Nanobody variants against a cyanobacterial TPR protein

The target is a tetratricopeptide TPR_1 repeat-containing protein from Cyanophyceae.

Target sequence: MTSFDKTADPTNSYQIWFARGAALANSGHYLEALANLNKAVTIREDDPSSWVLRAVVLVHLERYSEALSSCEKALELDSKHQEAWLIRGAALHYLGRYQQSYTSYNKALGMNQQSWWQRITQTWYKLRGIQDPDKMNKVA

Starting nanobody, numbered sequentially along the chain: DVQLQESGGGLVQAGGSLRLSCAASGSISRLLILGWWRQAPGKEREFVARINYPDNTVLADSVKGRFTISIDSAENTLALQMNRLKPEDTAVYYCFAFDLRGYWGQGTQVTVSS

The two are predicted to dock like this:
Amino acid sequence: MTSFDKTADPTNSYQIWFARGAALANSGHYLEALANLNKAVTIREDDPSSWVLRAVVLVHLERYSEALSSCEKALELDSKHQEAWLIRGAALHYLGRYQQSYTSYNKALGMNQQSWWQRITQTWYKLRGIQDPDKMNKVA
Amino acid sequence: DVQLQESGGGLVQAGGSLRLSCAASGSISRLLILGWWRQAPGKEREFVARINYPDNTVLADSVKGRFTISIDSAENTLALQMNRLKPEDTAVYYCFAFDLRGYWGQGTQVTVSS
């Protein structure tokens, strides 16, 4: 985990909190991840990726209504955010709202005609803090 | 992590049938989306069929009426029944699963000869 403290620049502080939150989520420390991501979204409310990662962490914590709200903030910022639609679908599934869940999945997967797998893999990198797709040789 | 292993590919004549299976390392009932994508030589990977758990099935227009996707809970596998195969169905078929993370299998070759 990087711990650069550049508090004079709000963008740098956001990146630190987001990176810590992502690393903690990748390690399965979801409560701590949420605390860091809450700080990240407080500093930069206009980044859909932070809201989506926050939603993922909330699903792991079984806080599905909050996860849904977090996805909807991401979608207000970017209505074509594929991951936000996928995680919204997951939150709705666990809430038992299956028809809305299917609609969310269909929006996510309908927007991505040919290369959706590359975009979902990029989210994987952010959440896991590990290799990009080219190094994983996923073509096989 | 979920590991996926495809099987059932092979060479078949046009008009024939194949059944693909995908075994998952964890319980398949914990997955939110399961499906099949395929990639022909020189083309991008394209959607074939998926199940949005528990019971929503989506098929690509090109395979509707010919392919059926199903889950076998007892065998812990995802299956793709492919009927009335055409040469344009020739591709490597990949199993995909989603549980907040995406997982891909290694792929199985399907070759349809005229």

All structures and outcomes here are computed predictions, and none comes from an assay.

The first variant combines I33M in CDR1 with N52I in CDR2, and the predicted effect is negative. Met33 keeps the contact with target Tyr105 and adds Trp116. Ile52 still lies against target Tyr102 and Tyr105 but cannot make the asparagine's hydrogen bond to Asn106. As the binder shifts, its Arg50 also loses Asn106 and Leu109. Giving up these bonds without extra packing at position 52 may be the cost. The starting design remains the parent.

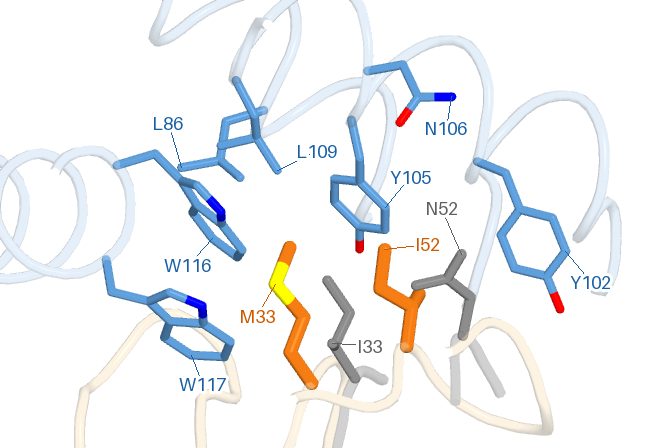
I33M and N52I near target Tyr102, Tyr105, Asn106 and Trp116, with old side chains gray, new ones orange and target residues blue. In every panel, a dashed line is a polar contact in that particular model; the text goes by what most predictions agree on, which may be fewer bonds.

Pairing N52F with Y53H in CDR2 has a positive predicted effect. Phe52 packs against target Tyr102 and Tyr105 and extends to Leu109. His53 rests on target His93 and makes a backbone hydrogen bond to it, where the tyrosine only grazed it. The bonds from binder positions 50 and 52 to target Asn106 disappear again, so they seem dispensable when other contacts compensate. Both replacements carry forward into the new parent.

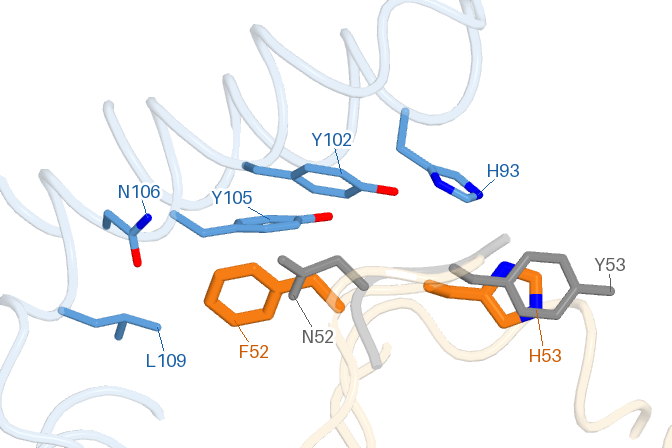
N52F and Y53H beside target His93, Tyr102, Tyr105, Asn106 and Leu109.

For H53A with F98M in CDR3, the predicted effect is strongly negative. Ala53 loses the packing and backbone bond to target His93. Met98 leaves target Leu86 and only brushes Ile120, both of which the phenylalanine covered. The binder shifts, and its Ile33 comes off target Tyr105. Removing the rings probably leaves too little contact surface.

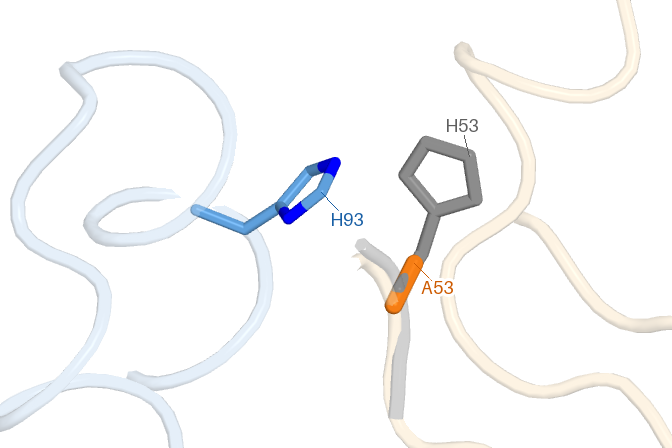
H53A beside target His93.

D55P and V58N in CDR2, together with G102R in CDR3, give a positive predicted effect. Where the glycine had no steady contact, binder Arg102 forms a salt bridge with target Glu83, hydrogen-bonds to Gln82 and packs on Leu86. Its long, charged side chain suits a site with polar and nonpolar neighbors. Pro55 gives up the aspartate's bond to target Tyr102, but in the shifted pose the backbone of binder Pro54 bonds there instead. Asn58 loses the valine's contact with target Gln113. Arginine is the likeliest source of the gain, though it is not tested alone. This variant becomes the parent, with all three replacements.

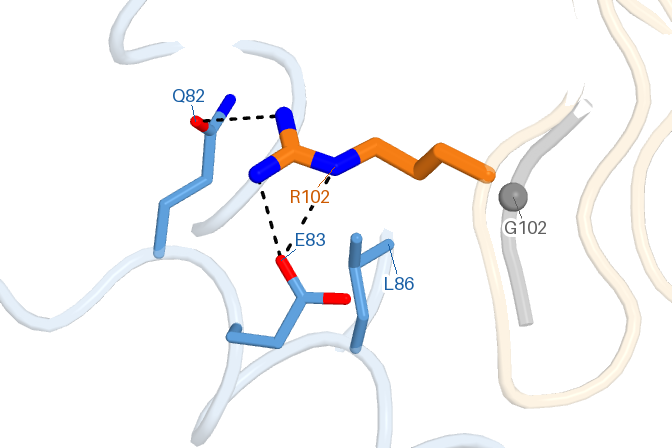
G102R with target Gln82, Glu83 and Leu86, the old binder superimposed on the new pose.

Introducing I33V and R101Y is strongly negative in the prediction, and no reliable binding pose emerges. In the parent, Ile33 packs on target Tyr105 and Arg101 in CDR3 hydrogen-bonds to target Asn26. Valine has less reach, and tyrosine changes both charge and shape, so either could disturb the fit.

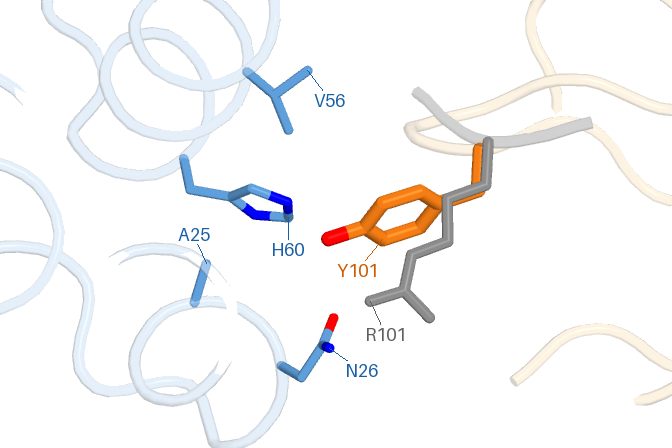
R101Y near target Ala25, Asn26, Val56 and His60, the variant superimposed on the parent's pose.

The variant with I33L, F52L and F98A has a large negative predicted effect. Leu33 holds target Tyr105 and adds Leu109, but Leu52 loses Asn106 and Leu109, and Ala98 keeps Leu86 while losing Ile87. The binder shifts, and its Pro54 no longer bonds to target Tyr102. The smaller side chains apparently cannot cover the helical surface as the phenylalanines do.

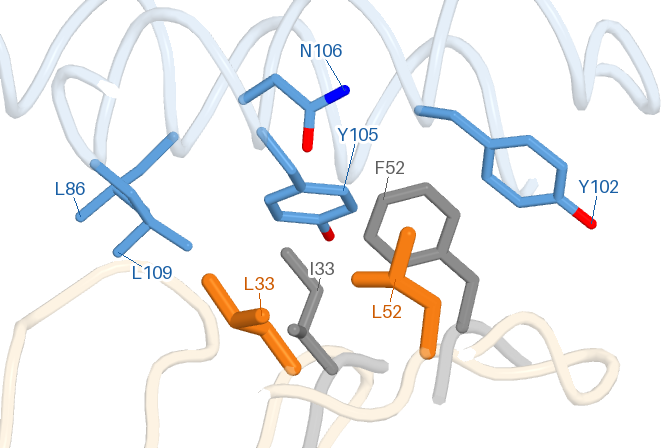
F52L and I33L among target Leu86, Tyr102, Tyr105, Asn106 and Leu109.

With F52S and N56F in CDR2, the predicted effect is strongly negative. Both parent residues pack on target Tyr102, whereas neither new one makes a lasting contact, and the binder adopts a different pose. Serine is probably too small and polar for the patch under Phe52, and a ring at position 56 does not substitute.

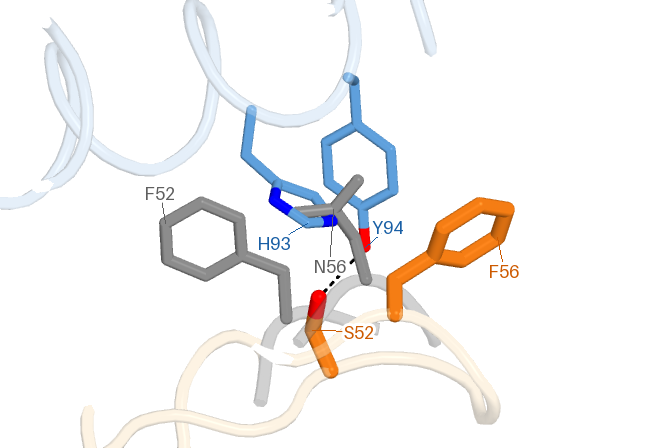
F52S and N56F with target His93 and Tyr94, the old binder superimposed on the new pose.

Combining I33L, F52W and R101T produces a large negative predicted effect, with no dependable pose. Tryptophan may be too bulky for the place of Phe52 against target Tyr102, Tyr105 and Leu109. Threonine may be too short to reach target Asn26, and leucine alters the branching next to Tyr105. Their contributions cannot be separated.

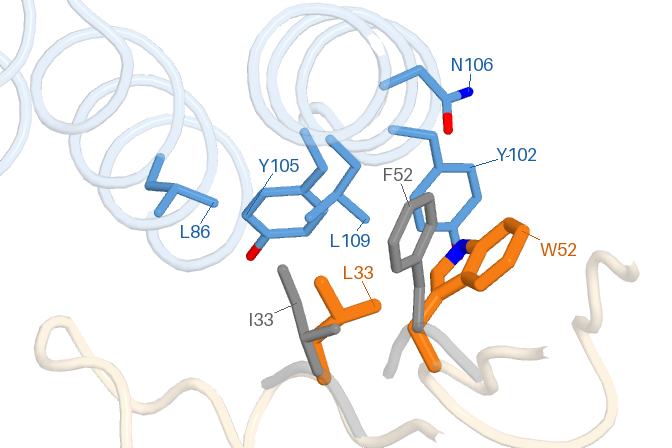
F52W and I33L near target Tyr102, Tyr105, Asn106 and Leu109, the variant superimposed on the parent's pose.

L32F and I33V in CDR1, with P54K in CDR2, are also strongly negative in predicted effect. The complex is too uncertain to show new contacts. In the parent, Leu32 fits against target Ala90, His93 and Tyr94, while Pro54 packs on Tyr98 and bonds through its backbone to Tyr102. Phenylalanine might crowd the first site, lysine might loosen the loop at the second, and valine again shortens position 33.

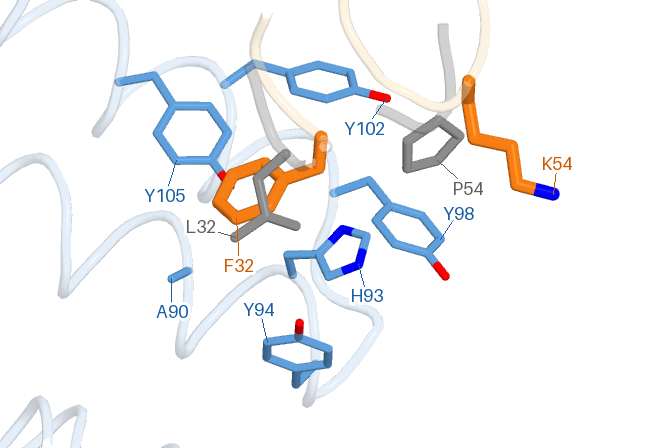
L32F and P54K near target Ala90, His93, Tyr94, Tyr98 and Tyr102, the variant superimposed on the parent's pose.

When I33M, H53Y and R102L are made together, the predicted effect is strongly negative. Binder Leu102 still packs on target Leu86 but offers nothing polar to Gln82 or Glu83. Tyr53 retains the backbone bond to target His93 without the histidine's packing. Met33 adds target Leu109 in the shifted pose, which seems too little to offset these losses.

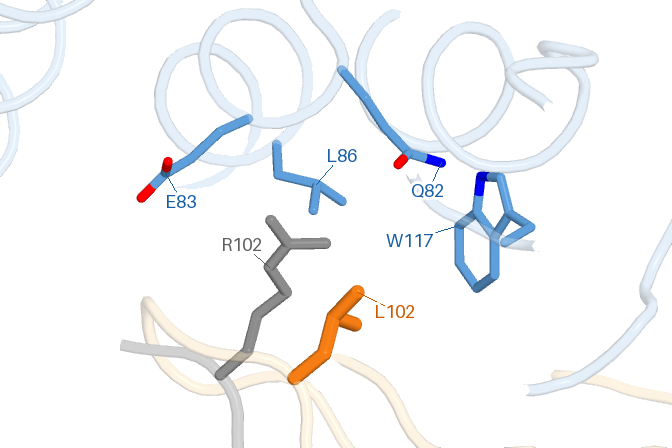
R102L with target Gln82, Glu83, Leu86 and Trp117.

A large negative predicted effect follows from L32Y with R102I. Tyr32 packs on and hydrogen-bonds to target Tyr94, but loses Ala90 and His93 as the binder shifts. Binder Ile102 keeps only target Leu86. This again suggests that position 102 needs the arginine's polar tip as well as its hydrocarbon stem, though Tyr32 may share the blame.

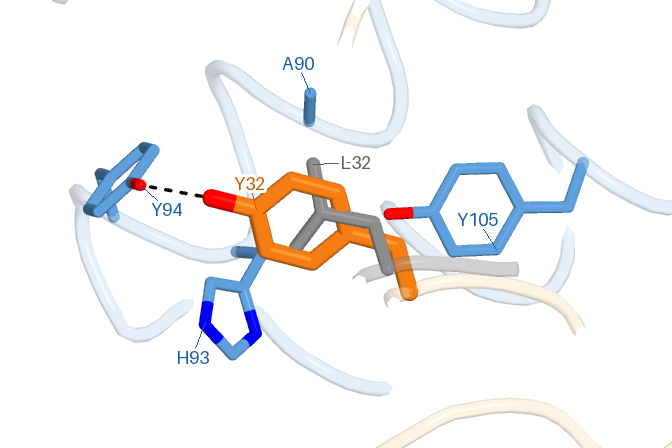
L32Y beside target Ala90, His93, Tyr94 and Tyr105.

The CDR3 pair F98V and L100R has a strongly negative predicted effect and yields no trustworthy pose. The parent's Phe98 covers target Leu86 and Ile87, and its Leu100 meets Val59, His60 and Ile87. Valine shrinks one side chain while arginine brings charge to the other, plausibly a poor match for this largely hydrophobic patch.

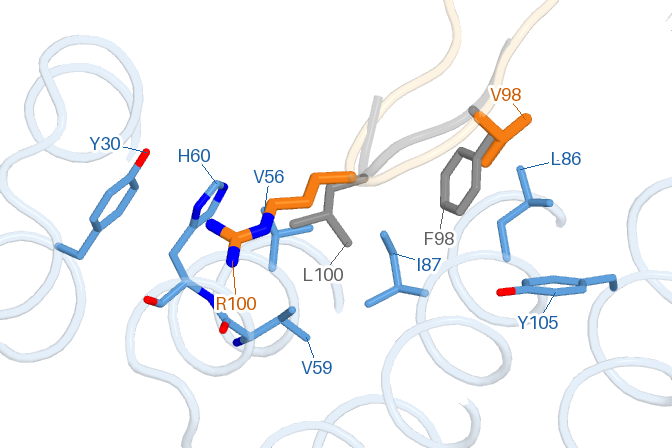
L100R and F98V near target Val59, His60, Leu86 and Ile87, the variant superimposed on the parent's pose.

For F52V with R102L, the predicted effect is negative. Val52 keeps target Tyr102 and Tyr105 but loses Asn106 and Leu109. Binder Leu102 moves to target Ile120, leaving Gln82, Glu83 and Leu86. In the shifted pose, binder Phe47 and Arg50 pick up target Leu109, and binder Asn58 bonds to Asn106. These substitute contacts may explain why the loss is milder than in the other variants that remove this arginine.

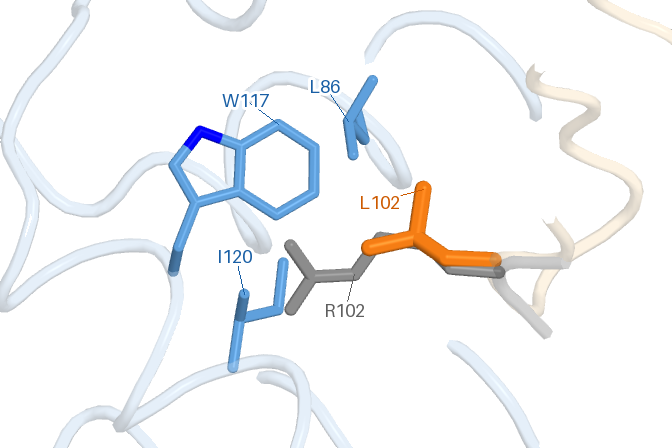
R102L with target Leu86, Trp117 and Ile120, the old binder superimposed on the new pose.

The predicted effect of L32P, F52R and L100W together is strongly negative. The binder takes a different pose, in which Trp100 spreads over target Val56, His60, Leu86, Ile87, Ala90 and Pro133. However, Pro32 loses target Ala90 and Tyr94, and Arg52 keeps only Tyr102. Broad packing by one large residue appears not to repay weaker contacts in the other loops.

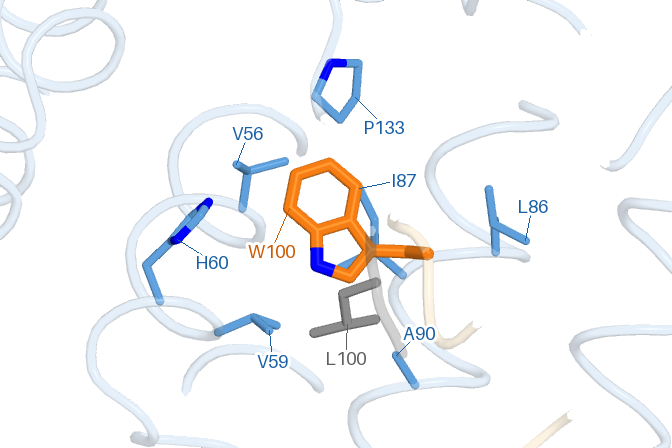
L100W among target Val56, His60, Leu86, Ile87, Ala90 and Pro133, the old binder superimposed on the new pose.

L32K, F52L and L100Y give a large negative predicted effect, and the binder finds no convincing pose. Lysine brings charge to the site by target Ala90 and Tyr94, leucine removes the ring facing Tyr102 and Tyr105, and tyrosine adds bulk near Val59 and Ile87. Any of these could be responsible.

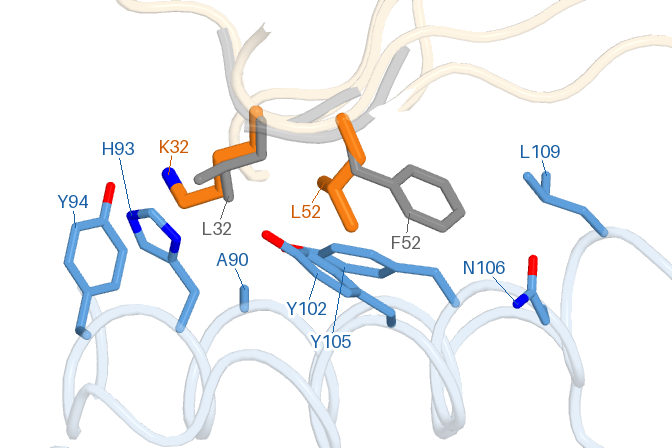
F52L and L32K near target Ala90, His93, Tyr94, Tyr102 and Tyr105, the variant superimposed on the parent's pose.

The best design overall is the fourth variant, carrying N52F, Y53H, D55P, V58N and G102R. Its predicted binding is far better than that of the starting design, and its interface is modelled with confidence.

Final sequence: DVQLQESGGGLVQAGGSLRLSCAASGSISRLLILGWWRQAPGKEREFVARIFHPPNTNLADSVKGRFTISIDSAENTLALQMNRLKPEDTAVYYCFAFDLRRYWGQGTQVTVSS

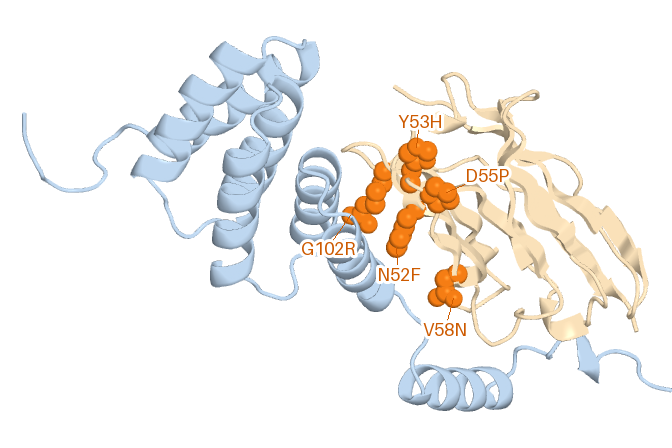
The final complex, with the target pale blue, the binder pale orange and side chains that differ from the start as orange spheres.

The predictions favor a binder that covers this target's helices with well-fitted hydrophobic side chains. Binder position 52 does best as phenylalanine, spanning target Tyr102, Tyr105, Asn106 and Leu109. Binder Leu32 fits target Ala90, His93 and Tyr94, and binder Ile33 meets Tyr105. In CDR3, Phe98 and Leu100 cover the patch formed by target Val59, His60, Leu86 and Ile87.

Polar contacts are favored around this core: binder His53 with target His93, the backbone of binder Pro54 with target Tyr102, binder Arg101 with target Asn26, and especially binder Arg102 with target Gln82 and Glu83. The predictions argue against shrinking either phenylalanine, putting charge or extra bulk at binder positions 32, 52 or 100, and exchanging the CDR3 arginines for uncharged residues. Because every variant changes several residues, these preferences are inferred from combinations.